Scientist: The target is acyl-coenzyme A thioesterase THEM4 from a Deltaproteobacteria bacterium.

Target sequence: MEFISNGYCFACGEKNPHGLKMKFQVDPEKQAIQTVFTVDPTYQGWDGVVHGGIISTLLDETMANLVYHLGFNAIAASLEVRFRHPTPILQPLQITGEITEVHKKLVKAKASLKKEDGTLLATATSSFVRQGP

Starting minibinder: GYKLLKYKLVDEYESKEEREKDVEYQVRVLRKRFPNAEIYVRKYYDKKKKVWVAIRKHRYKVKQ

Folding the sequences together gives this model.
Amino acid sequence: MEFISNGYCFACGEKNPHGLKMKFQVDPEKQAIQTVFTVDPTYQGWDGVVHGGIISTLLDETMANLVYHLGFNAIAASLEVRFRHPTPILQPLQITGEITEVHKKLVKAKASLKKEDGTLLATATSSFVRQGP
Amino acid sequence: GYKLLKYKLVDEYESKEEREKDVEYQVRVLRKRFPNAEIYVRKYYDKKKKVWVAIRKHRYKVKQ
């Protein structure tokens, strides 16, 4: 199966009117990715706190976007997120990701979510399975 | 201004036939994803590892 973006991705799609529209900067040499993102109150869970599912989406998309742009034709097989501190809405969040392993059909990545002051708010790891003919 | 992004992937296969089928498939997907990218493929047999190798690169410019 061929995995092609059509612009309607909930997380980064420019065409999705209800999407988050995340934007990324990729560093191919380091196999790394970064973005800055501020979460609108629409996506809060507890008062003033980003919903855990949205945090998971931010981290997942950061890793998936990297995998995509590096040219892997792969789908996520697992996502593990650890929430360390509440993530506030309405302030810039620093999100980074990198490839940690590539072996045959398996691609592994990790990501982190930080406040502007460097406080680590959440981390994630994911495994992707490369697709073939 | 623009910045040139260069991506490189190295894949290993147990047979020449597997490599040819997979490379053709992966390049087709890559062209659909990045229609303006330059795509380069280098192929060889690694005698020490006894594997068929493909090195795939794609390069394109992004606005800064």

All structures and binding effects here are computed, not measured, and await experimental confirmation.

Imagine changing only F to I at binder position 34. How would predicted affinity compare?

Colleague: Lower affinity is predicted. F34, in a loop, rests against the target's helical Y68 and H69. With isoleucine, the binder's placement becomes uncertain, so the aromatic ring probably matters.

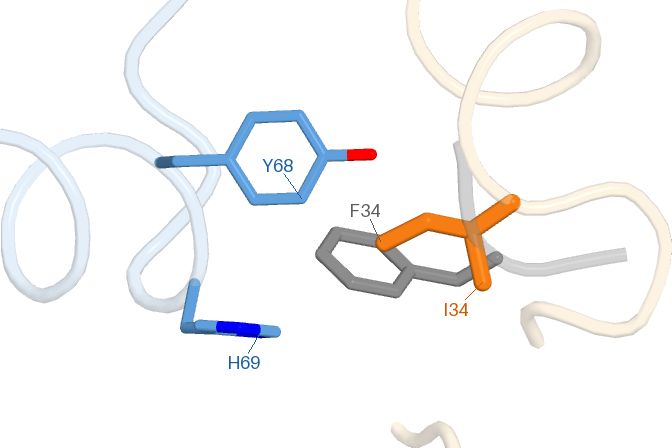
F to I at position 34 beside target Y68 and H69, with the old side chain gray, the new orange and target residues blue. Here and below, any dashes link polar atoms that lie close in one sampled model; the discussion ignores those that don't recur across predictions.

Scientist: Is the variant with Y to R at position 60 predicted to bind more strongly?

Colleague: Yes, and it becomes the best design so far. On the third strand, tyrosine only grazes target H69. Arginine hydrogen-bonds to that residue's backbone and side chain, which plausibly explains the gain, though binder Y7 also changes partners.

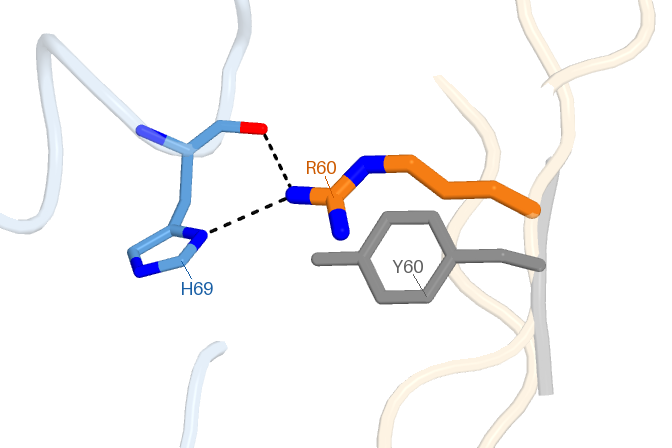
Y to R at position 60, with target H69.

Scientist: Would E to K at position 14 make predicted binding weaker or stronger?

Colleague: Probably neither. Neither side chain keeps in contact with the target from this loop, so we retain glutamate.

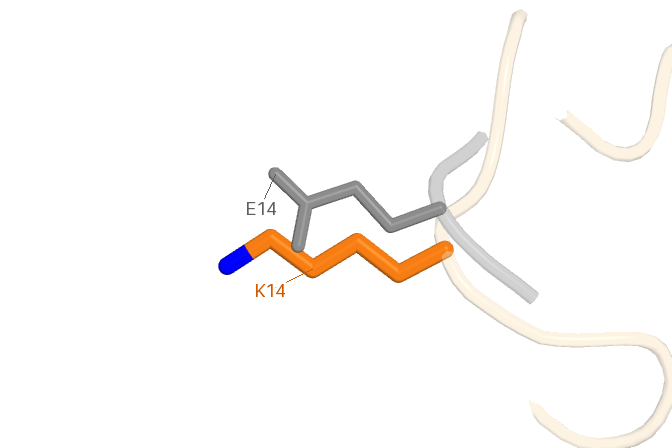
E to K at position 14, with no target residue close enough to show.

Scientist: Which better describes R to A at position 60 in the predictions, a stronger binder or a weaker one?

Colleague: A weaker one, by prediction. Alanine cannot supply arginine's hydrogen bonds to target H69, and no reliable binding arrangement emerges. This position seems to need a long hydrogen-bond donor.

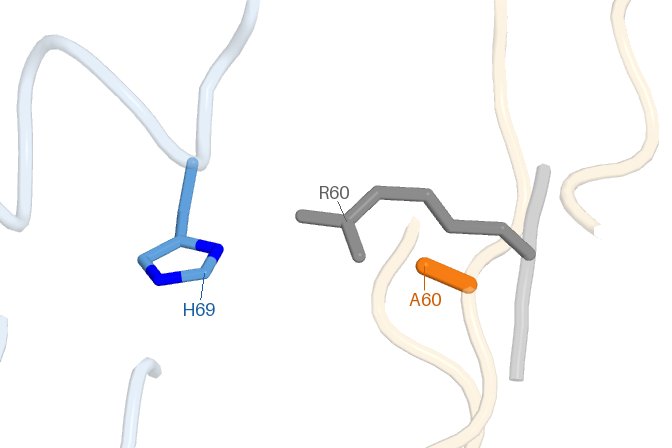
R to A at position 60, with target H69.

Scientist: Is the variant with D to R at position 11 modelled as a stronger binder?

Colleague: No, it is expected to be far weaker. D11, on the first strand, forms a salt bridge with target R130. Arginine would replace that attraction with repulsion, which may be why the modelled complex becomes uncertain.

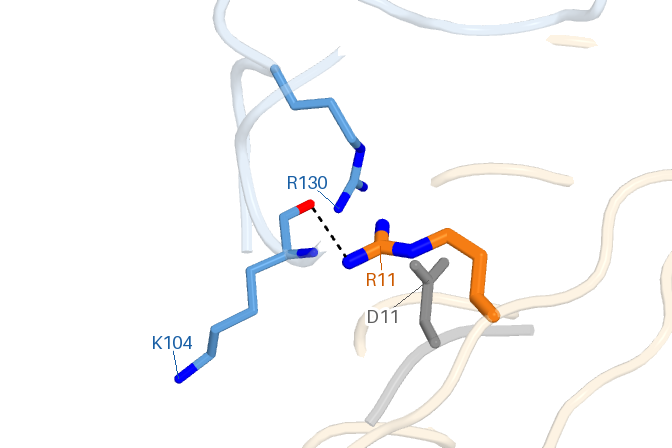
D to R at position 11, with target K104 and R130.

Scientist: L to K at position 9: keep or toss?

Colleague: Toss; predicted binding worsens. L9, on the same strand, lies against target F72. Lysine instead settles against R130, apparently trading hydrophobic contact for a meeting of positive charges.

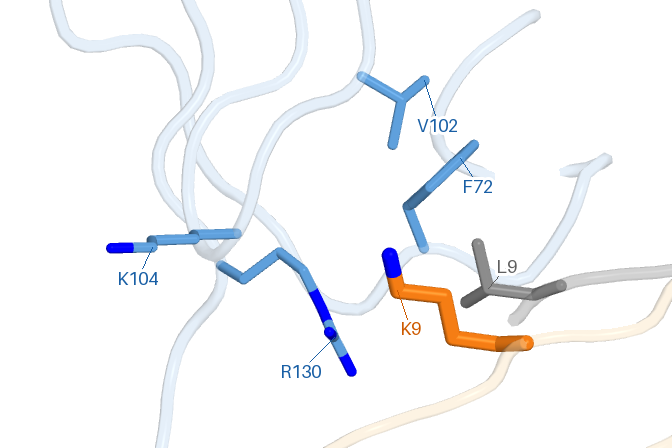
L to K at position 9, with target F72, V102, K104 and R130.

Scientist: Suppose the only change is K to R at position 6. How does computed affinity compare?

Colleague: It is roughly unchanged in the predictions. Both side chains are positive and just brush target P28 from the first strand. Lysine stays.

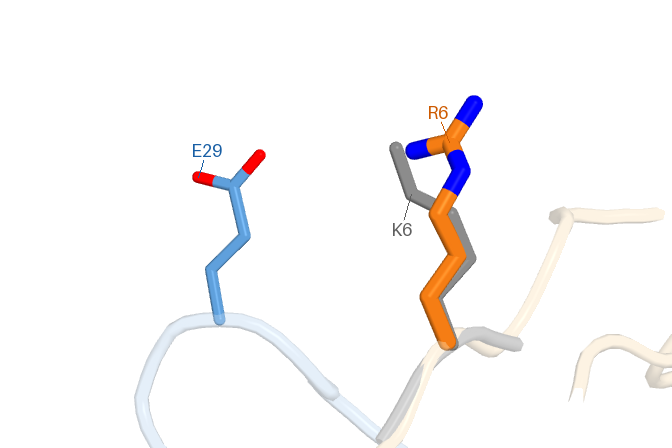
K to R at position 6, with target E29.

Scientist: Is Y to I at position 25 predicted to strengthen binding?

Colleague: No, it appears comparable, so tyrosine stays. From the helix, Y25 hydrogen-bonds to target N73 and the M1 backbone, and sits against E2, G132 and P133. Isoleucine makes only glancing contacts, but binder K21, R28 and K32 gain packing that may compensate.

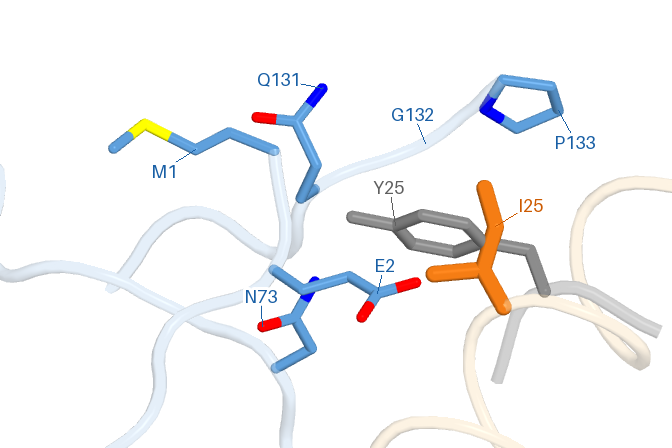
Y to I at position 25, with target M1, E2, N73 and Q131 to P133.

Scientist: Would the variant with V to Y at position 29 be predicted to bind more weakly or more strongly?

Colleague: Predicted binding is about equal, and we keep valine. This helix residue contacts target E2 and N73. Tyrosine also reaches F72, but binder R28 loses its salt bridge to E2, so gains and losses may cancel.

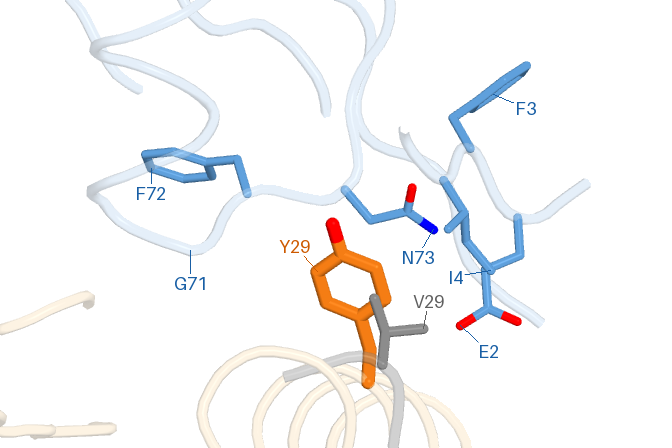
V to Y at position 29, with target E2 to I4 and G71 to N73.

Scientist: Is L to K at position 30 expected to give a stronger binder or a weaker one?

Colleague: A weaker one is predicted. Leucine, in the helix, scarcely meets target G71, whereas lysine presses against it and hydrogen-bonds to its backbone. Those added contacts don't explain the drop; placing a charge in a sheltered spot may cost more than they return.

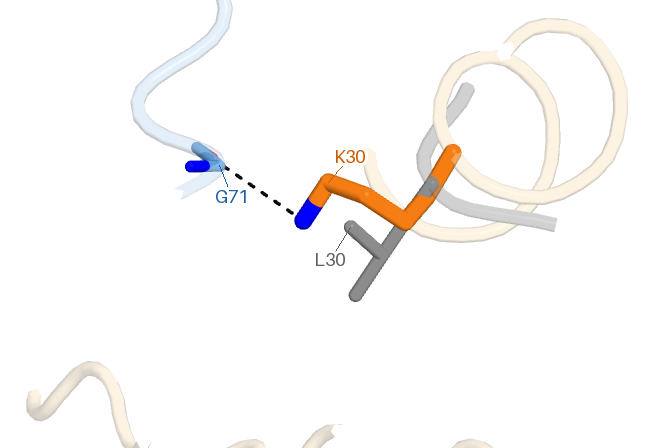
L to K at position 30, with target G71.

Scientist: Is the variant with K to E at position 6 modelled as a stronger binder?

Colleague: Yes, far stronger by prediction, making it the best design so far. Lysine's faint contact with target P28 gives way to a backbone hydrogen bond with Q31, while binder K3 gains contact with P28 and L5 with L70. A backbone bond doesn't require glutamate, and target E29 nearby is also negative, so the contacts don't readily explain so large a gain.

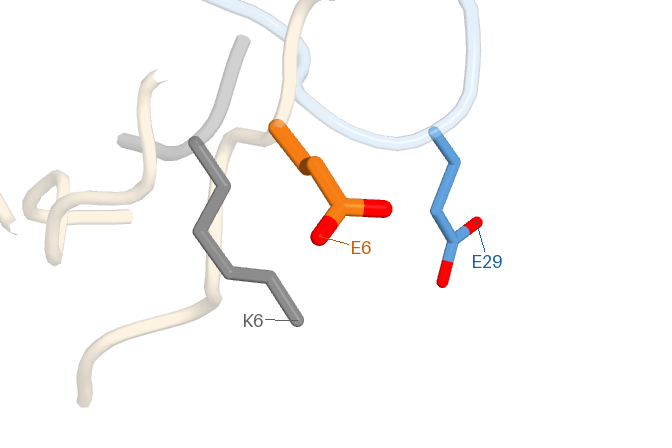
K to E at position 6, with target E29.

Scientist: L to Q at position 5: keep or toss?

Colleague: Keep; predicted binding improves, and this is now the best design so far. Leucine, on the first strand, nestles against target V26, P28 and L70. Glutamine retains the P28 contact and hydrogen-bonds to the V26 backbone, which may suit a target strand with an available backbone group. Binder Y7 regains contact with P28 and H69, while E6 loses its bond to Q31.

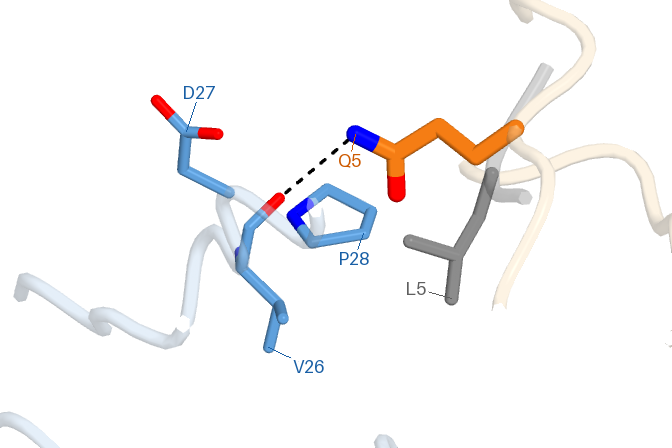
L to Q at position 5, with the old binder overlaid on the new pose beside target V26, D27 and P28.

Scientist: Imagine a version differing only by V to A at position 23. What happens to predicted affinity?

Colleague: Computed affinity is comparable. Neither residue at this helix position maintains contact with the target, and valine stays.

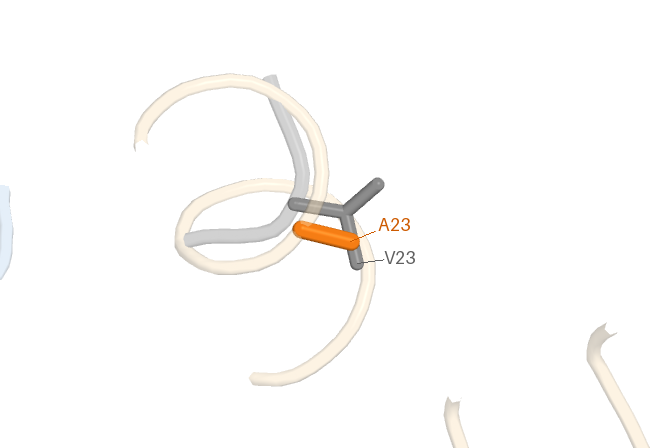
V to A at position 23, with no target residue near enough to draw.

Scientist: With E6 and Q5 now in place, is E to K at position 14 predicted to bind more strongly?

Colleague: No, it again appears comparable. The position still has no lasting target partner, so we leave it as glutamate.

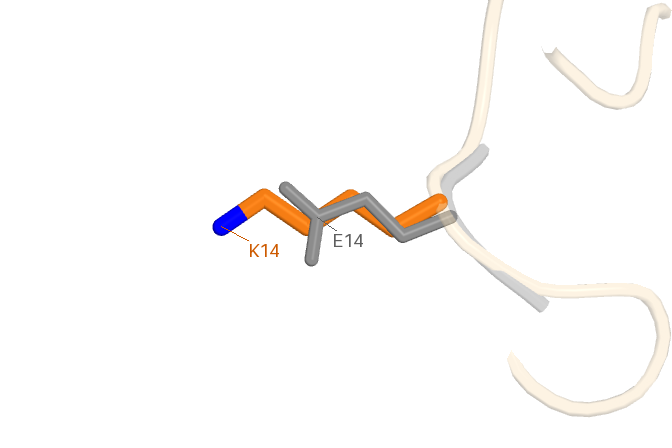
E to K at position 14, with no target residue within drawing range.

Scientist: Would V to T at position 29 be expected to weaken binding or strengthen it?

Colleague: It is predicted to weaken it. Threonine keeps the contact with target N73 but loses E2, and binder Y25 and R33 lose hydrogen bonds to the E2 and F3 backbones. Since tyrosine is tolerated, the trouble may be too little nonpolar surface rather than the hydroxyl alone.

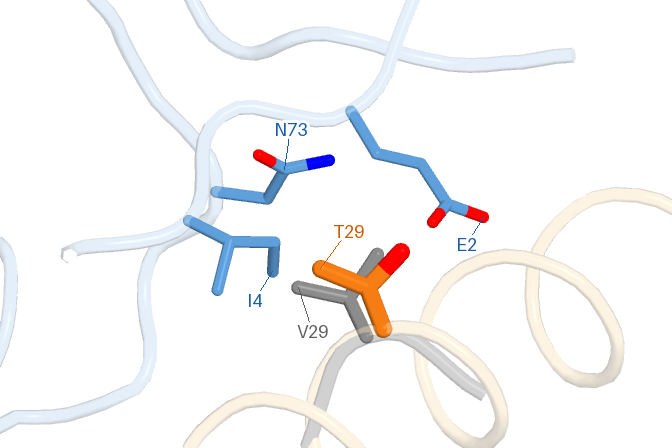
V to T at position 29, with target E2, I4 and N73.

Scientist: Which describes predicted binding with Y to N at position 25, stronger or weaker?

Colleague: Much weaker, according to the predictions. Asparagine touches only target P133, giving up packing against E2 and G132 and hydrogen bonds to the M1 and E2 backbones. Isoleucine lacks tyrosine's hydrogen bonds too, yet holds up in the earlier variant, suggesting that hydrophobic bulk matters more.

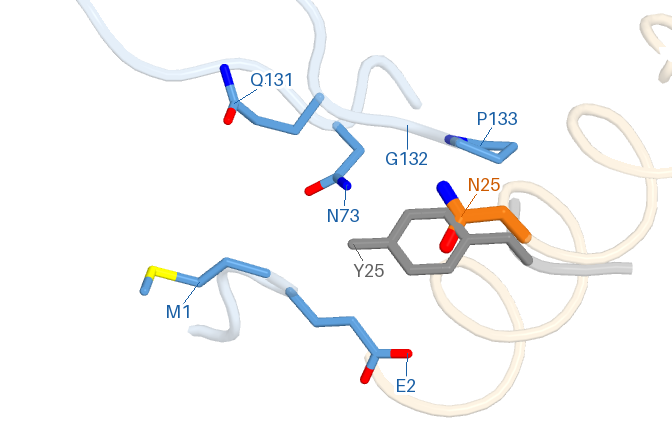
Y to N at position 25, with target M1, E2, N73 and Q131 to P133.

Scientist: Which design comes out best overall?

Colleague: The one carrying three mutations: Y to R at position 60, K to E at position 6 and L to Q at position 5. It is predicted to bind far better than the start, with a confidently modelled interface.

Final sequence: GYKLQEYKLVDEYESKEEREKDVEYQVRVLRKRFPNAEIYVRKYYDKKKKVWVAIRKHRRKVKQ

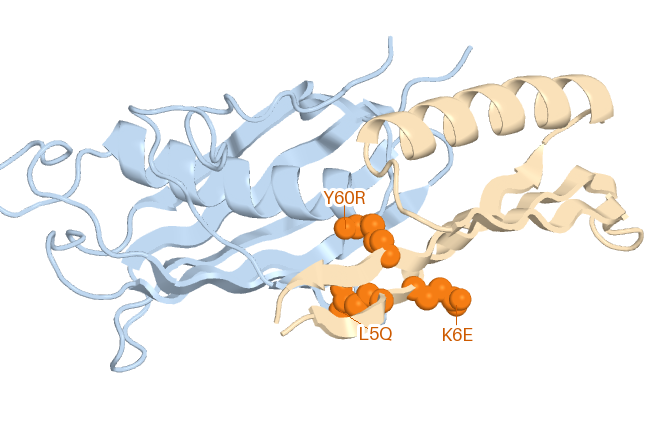
The final complex, with the target pale blue, the binder pale orange and the changed side chains as orange spheres.

Scientist: So what does this target want from a binder?

Colleague: Around target Y68 to F72, the predictions favor an aromatic ring at binder position 34, a hydrophobic residue at 9, and arginine at 60 to hydrogen-bond with H69. On the first strand, they favor glutamine at 5 for the target's V26 backbone, aspartate at 11 opposite R130, and glutamate at 6, for unclear reasons. Against the target's chain ends and N73, positions 25 and 29 seem to need nonpolar surface. Binder Y7's packing, R33's hydrogen bonds and the salt bridges from R28 and K32 to target E2 also carry the modelled interface, though no variant tests them directly. Positions 14 and 23 tolerate the mutations tried. The predictions argue against positive charge at 9, 11 or 30, small polar residues at 25 or 29, and trimming the side chains at 34 or 60.